# Fitting a nanobody to POP5

The site on Hanseniaspora POP5, a protein subunit of ribonuclease P/MRP, poses a problem of mixed chemistry. Greasy helical side chains lie beside a charged lysine, polar groups and a stretch of strand. A binder has to cover the nonpolar surface without leaving buried polar groups short of partners.

Target sequence: MVRLKNRYILFEILYPPTGETLSENIILQHRHQKNNEKLNITSKMIVYELKKMIRIYLGDQGLAKANIMLQMKYFNSTTSMGILKCSFDFYKIVILGLSMIQQLSTGGDNGSFIKGMFINVLKLSATIKKVEEFGIERNKKLIKRINFAQRKNNNLNIDFESVDKSIIIQIF

Starting nanobody: EVQLVESGGGVVQPGGSLRLSCVASRIIDDERFIAWYRQTPGNQRDWLATILDDDEIIYADSVKGRFTVSRDNAKNTVYLQMNSLRPEDTALYYCRDLLRHYWGQGTLVTVSS

Computed backbone of the complex, before any changes:
Amino acid sequence: MVRLKNRYILFEILYPPTGETLSENIILQHRHQKNNEKLNITSKMIVYELKKMIRIYLGDQGLAKANIMLQMKYFNSTTSMGILKCSFDFYKIVILGLSMIQQLSTGGDNGSFIKGMFINVLKLSATIKKVEEFGIERNKKLIKRINFAQRKNNNLNIDFESVDKSIIIQIF
Amino acid sequence: EVQLVESGGGVVQPGGSLRLSCVASRIIDDERFIAWYRQTPGNQRDWLATILDDDEIIYADSVKGRFTVSRDNAKNTVYLQMNSLRPEDTALYYCRDLLRHYWGQGTLVTVSS
């Protein structure tokens, strides 16, 4: 049997968790989305920090292995979700590197950092279609939870339609 | 969702030892990458070690030789054995499943003379 050489990693950017109820999780998701729009986080920033972390902890050899077939396939700053492509042989190094990210460089010397965040890996699959389907379904569930919370609490200011449309548009 | 709970922290003297436990809320039969971190006030969380699903363990240079990670799958537990503790090891210690997990509350280790 011929094995696929690729793996696809669905991930999201989150801020450190607090003691949370379901309502707090929904509010944190909304804040996270707002922060990402404001901060203009890019796939380049994520890939740069990923490679930096891998090099620091696993050396040049680890980075060379992780770089094989490494490609950001998708990143949506509104939802803070992305899909990385990487090799089947070395995807574990990529997952380890993602786990070490706690800040993103915004560029420039002496430049600013976006701090207080981490990467949450959501799904690993041999096919991009499976991670895309997982991401879409997860976002549909999130939108339903946000709609329910918003009807109970009019203090939330969330654009539910842009979140759903953005996911659909950006995957292709 | 799997939740992880850290325990086993306490107060020890320099040169002492402690064993921390990281217990999963249910049996995990997926790929499991469990990592240990620590944090001092005002600083980022530092990665210490990761045990992969095939029991390969990768250590940060700062703790290599002093800390040992092990896993007991029957108890859904990952351990961090800390030996030759120093005052700079004083921190809040966390474990994390690198797939699908948020941070827990951590367990405090204090190394004081």

All structures and outcomes here come from computation, not experiment. Each variant is compared with the template, the best design up to that point. Residues are numbered sequentially along each chain, not by an antibody scheme.

## 1. L99V

In the binder's CDR3, L99 rests against target I95 and V121. Is L99V likely to make the binder stickier?

No, it is predicted to be far less sticky, and L99 stays. The variant has no reliable modelled placement. Valine is also greasy, but may be too short or branch too near the backbone.

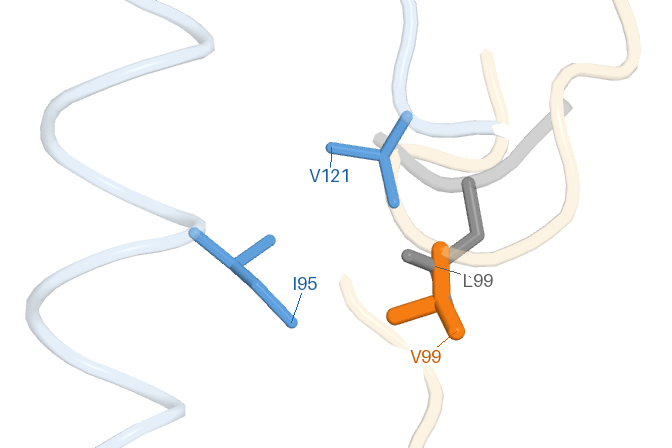
L99V near target I95 and V121, with the old side chain gray, the new one orange and target residues blue. Throughout, dashed lines are the polar contacts of just the one model drawn; the description keeps to bonds found in a majority of the models.

## 2. L98Y

The neighbouring binder residue, L98, lies against I95 and S99 on a target helix. How does the L98Y variant bind compared with the template?

It is predicted to bind far more weakly and is set aside. Its position on the target is uncertain, but a bulky aromatic ring plausibly fails to fit where leucine does.

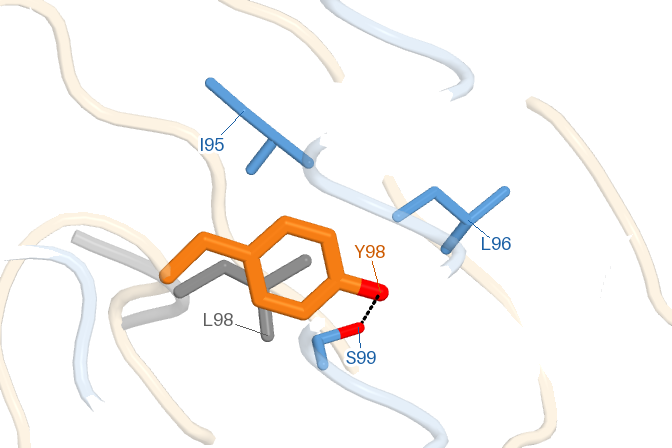
L98Y with target I95, L96 and S99.

## 3. R96H

R96 in CDR3 hydrogen-bonds to the backbone of target I119. Judge R96H: does binding drop?

Yes, predicted binding drops, so the template stands. H96 makes no lasting contact, perhaps for lack of reach, and the binder shifts. Binder I58 and H101 gain contacts with target Y57 and L122, respectively, while binder W47 and L99 lose target L96 and V121.

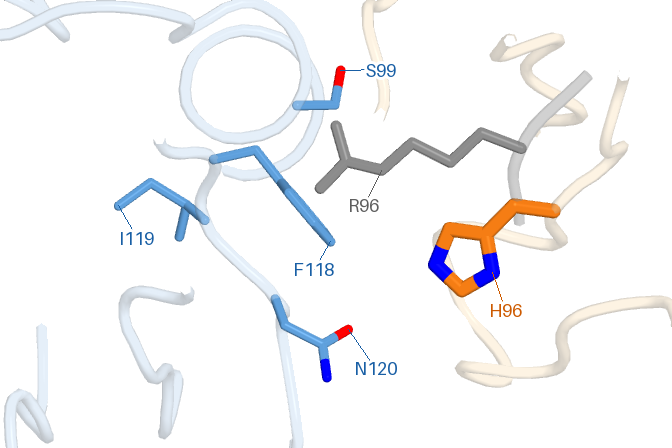
R96H with target S99, F118, I119 and N120.

## 4. F33E and D54Q

F33 in CDR1 covers target Y91, K92 and I95, while D54 in CDR2 only grazes that lysine. Are F33E and D54Q tolerated together without loss of affinity?

No, much of the predicted affinity is lost, and neither is kept. No dependable complex emerges. Placing a charge against largely nonpolar surface may be costly, though the two mutations cannot be judged separately.

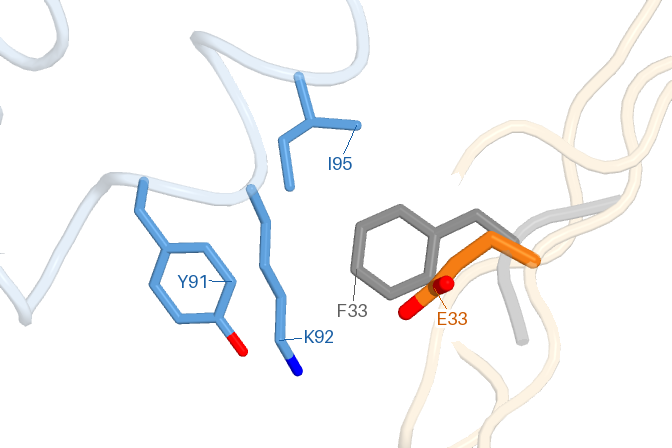
F33E laid onto the template's pose, with target Y91, K92 and I95.

## 5. L98Q

Binder L98 still touches target I95 and S99. Would L98Q make the binder better?

Probably not; it looks worse, and leucine remains. The variant cannot be placed with confidence. A polar amide is presumably a poor partner for the target's isoleucine.

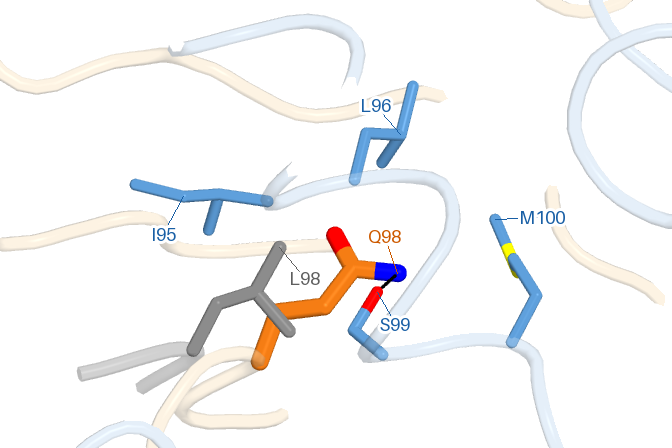
L98Q with target I95, L96, S99 and M100.

## 6. R96G

R96G removes the binder side chain that bonds to the backbone of target I119. Is it likely to make the binder stickier?

No, it is expected to be less sticky and is dropped. The binding geometry is unresolved. Together with the histidine result, this suggests that the position needs a side chain large enough to reach the target.

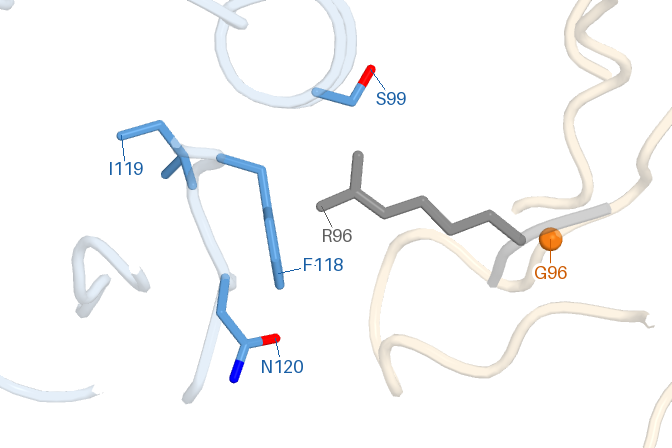
R96G with target S99, F118, I119 and N120.

## 7. Y59I and R96W

Y59 in CDR2 has no stable target contact, and binder R96 bonds to the backbone of target I119. How does a variant with Y59I and R96W bind compared with the template?

It is predicted to bind more tightly and becomes the template. W96 lies against the target's strand residues F118 and N120, while I59 just brushes target Y57. The binder shifts: its I58 and D61 now meet Y57, D61 adding a backbone hydrogen bond, and its W47 leaves target L96. The broad indole may more than repay the lost arginine bond, but neither mutation is tested alone.

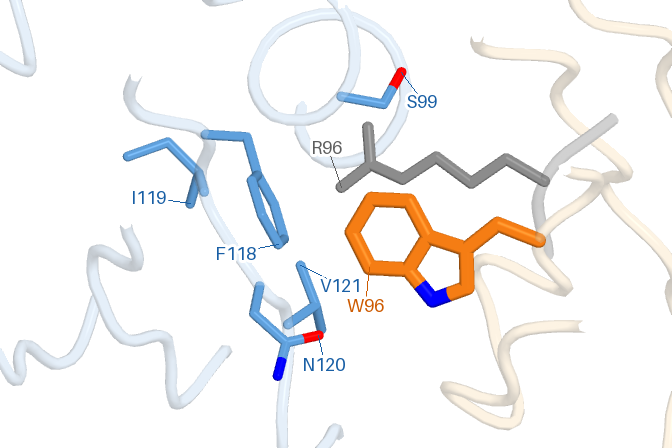
R96W with target S99, F118, I119, N120 and V121.

## 8. I58M

I58 in CDR2 now sits against target Y57 and L96. Judge I58M: does binding drop?

Yes, computed binding drops sharply, and I58 is retained. No trustworthy arrangement is found. Compact, branched isoleucine may brace this patch in a way that flexible methionine cannot.

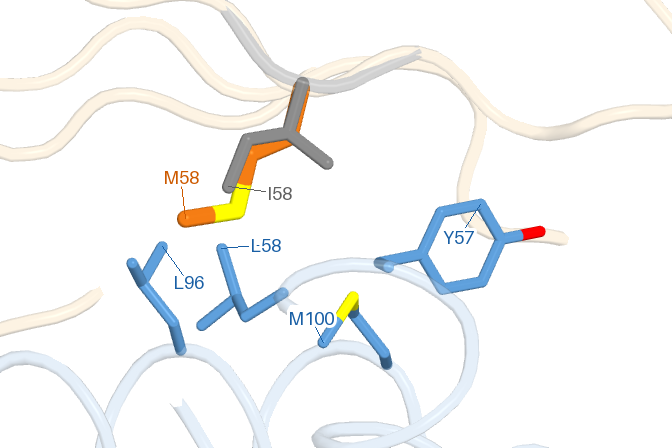
I58M laid onto the template's pose, with target Y57, L58, L96 and M100.

## 9. L98I

Binder L98 contacts target I95 and S99. Is its isomer, in L98I, tolerated without loss of affinity?

No, predicted affinity falls, so leucine stays. I98 touches the same residues, but binder D61 loses its hydrogen bond and packing with target Y57. Moving the branch point may alter how the whole binder sits.

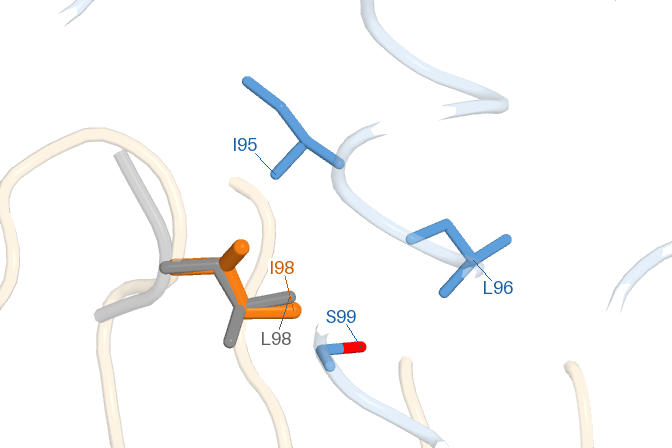
L98I with target I95, L96 and S99.

## 10. F33M

In this template, binder F33 leans on target K92. Would F33M make the binder better?

Probably, yes, and it is carried forward. M33 reaches target L96 as well as K92, although binder E31 loses its hydrogen bond to target Y91 and binder L98 loses target I95. A long, flexible, nonpolar chain may follow the helix better than a rigid ring.

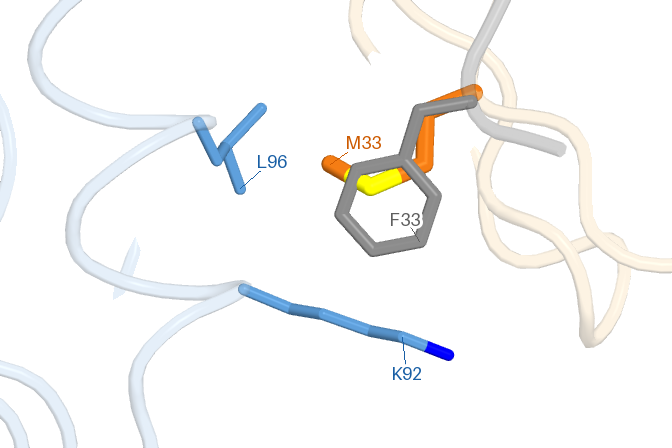
F33M with target K92 and L96.

## 11. T50K

T50 in CDR2 rests on target L96. Is T50K likely to make the binder stickier?

No, it is predicted to be far less sticky and is discarded. K50 keeps that contact, adds target M100 and hydrogen-bonds to target S99. Other contacts form too, but binder W47 and D61 lose backbone hydrogen bonds to target Q102 and Y57. Burying a charge among greasy residues may cost more than the new contacts return.

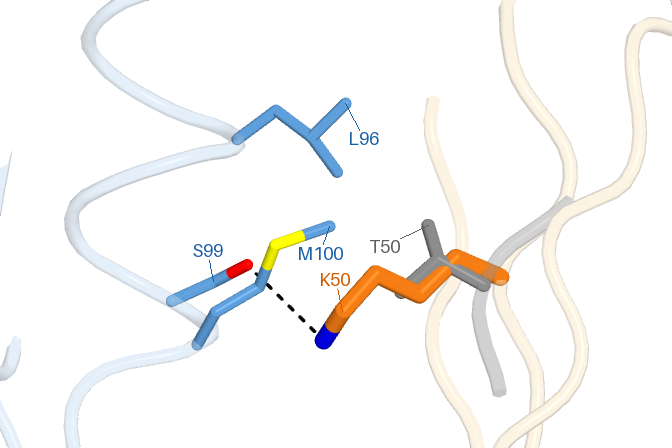
T50K with target L96, S99 and M100.

## 12. M33V

Binder M33 spans target K92 and L96. How does the M33V variant bind compared with the template?

Its modelled binding is far weaker, so methionine stays. V33 holds no steady contact, and binder D61 and H101 lose hydrogen bonds to target Y57 and V121. Valine seems too short to bridge the gap.

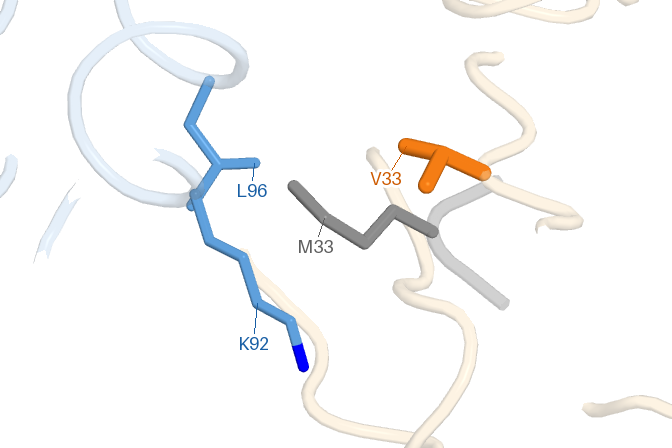
M33V with target K92 and L96.

## 13. L99V on the current template

Binder L99 now only skims target I95. Judge L99V in this setting: does binding drop?

Yes, predicted binding again drops steeply, and the template stands. V99 has no persistent target contact. Losing so faint a touch does not explain so large an effect.

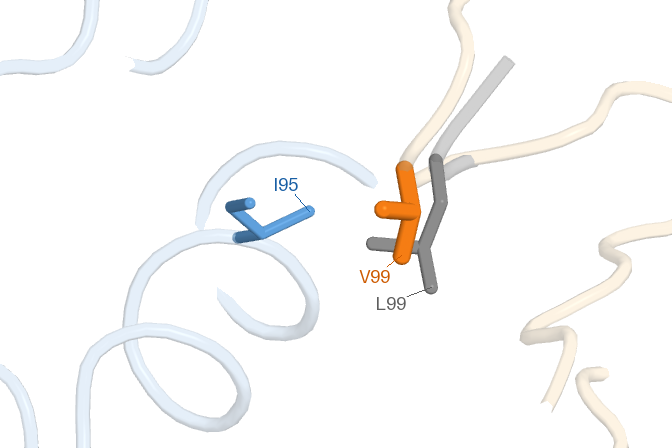
L99V with target I95.

## 14. H101N

H101 in CDR3 lies against target V121 and L122 and hydrogen-bonds to the V121 backbone. Is H101N tolerated without loss of affinity?

Yes, and predicted affinity even improves, making this the template. N101 keeps the backbone bond and adds a hydrogen bond to target N120. An amide, both donor and acceptor, seems well suited to this strand. The gain comes even though binder D53 loses its salt bridge with target K92 and binder W96 loses contact with N120.

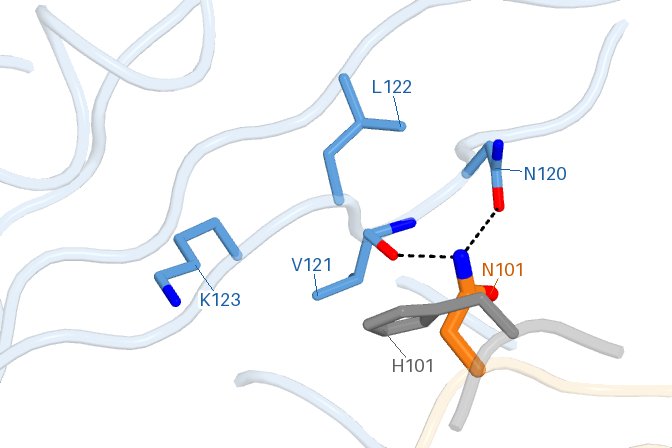
H101N with target N120, V121, L122 and K123.

## 15. T50A and L99G

Binder T50 touches target L96, and binder L99 now rests on target K92. Would T50A with L99G make the binder better?

Probably not; it looks far worse, and neither is kept. A50 hardly reaches L96, and G99 only brushes target V121 and L122. The salt bridge to K92 passes from binder E31 to D53, and binder D61 leaves target Y57. Lost packing or a looser loop could be responsible, with each mutation's share unknown.

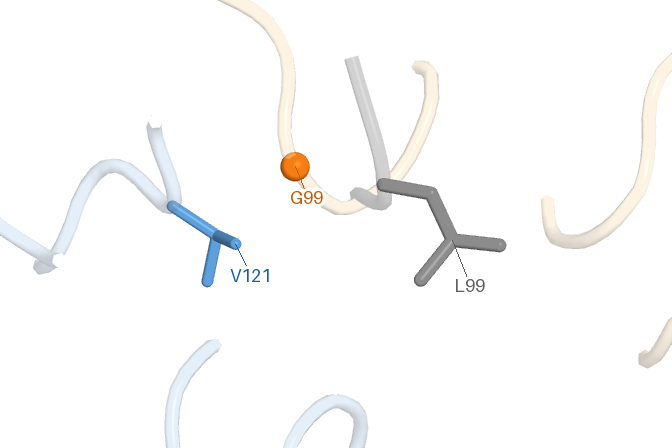
L99G near target V121, with the old binder laid onto the new pose.

## 16. D30R

D30 in CDR1 makes no lasting target contact. Is D30R likely to make the binder stickier?

No, predicted binding is about unchanged, and D30 stays. R30 also has no steady partner, which probably explains why charge reversal is tolerated. Elsewhere, binder L52 meets target L96 and binder D53 regains target K92, while binder W96 loses target F118.

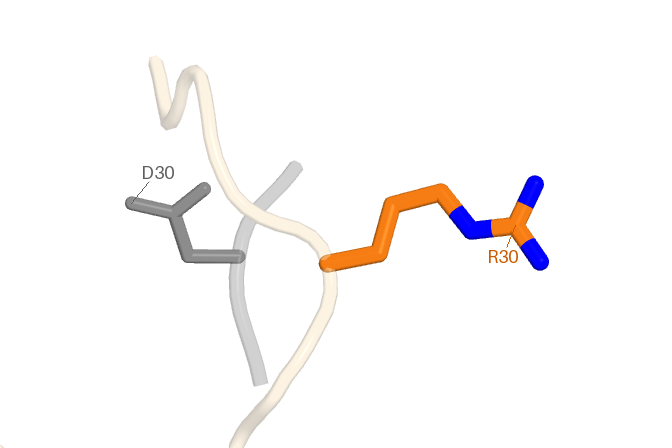
D30R, with no target residue near enough to draw.

## 17. I58W and L99D

Binder I58 contacts target Y57, and binder L99 contacts target K92. How does a variant with I58W and L99D bind compared with the template?

It is predicted to bind far more weakly and is not adopted. No credible placement emerges. Tryptophan may crowd its patch, and aspartate gives up nonpolar surface even if it could pair with the lysine. Either or both could be responsible.

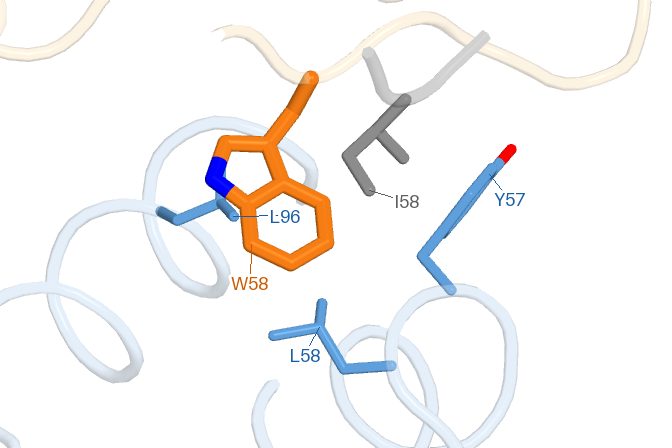
I58W with target Y57, L58 and L96.

## What this target wants

The best design carries F33M, Y59I, R96W and H101N. It is predicted to be far better than the starting nanobody, and its interface is modelled with confidence.

Final sequence: EVQLVESGGGVVQPGGSLRLSCVASRIIDDERMIAWYRQTPGNQRDWLATILDDDEIIIADSVKGRFTVSRDNAKNTVYLQMNSLRPEDTALYYCWDLLRNYWGQGTLVTVSS

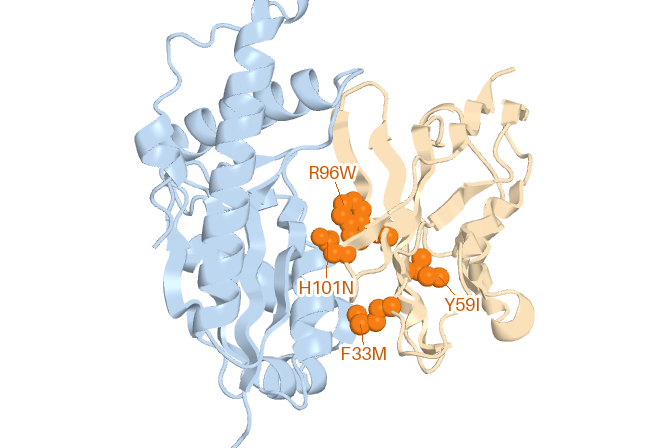
The final complex, with the target pale blue, the binder pale orange and the mutated side chains as orange spheres.

Against the target's helices, the predictions favor nonpolar binder side chains of particular shapes: methionine at 33 across target K92 and L96, isoleucine at 58 against target Y57, and leucines at 98 and 99 beside target S99 and K92. Threonine remains the best residue tried at binder position 50.

Along the target's strand, they favor asparagine at 101, bonding to target N120 and V121, and a large residue at 96. Tryptophan there covers target F118, though its benefit is seen only together with Y59I. Polar contacts complete the interface, including binder E31 with target K92, binder Y37 with target S99, and binder D61 with target Y57, a bond that several poorer variants lose.

The predictions argue against shortening binder positions 33, 96 or 99 to small residues, placing lysine at 50, and adding bulk or polarity at 98. Even conservative swaps at 58, 98 and 99 fare poorly, so reach and branching appear to matter as much as greasiness.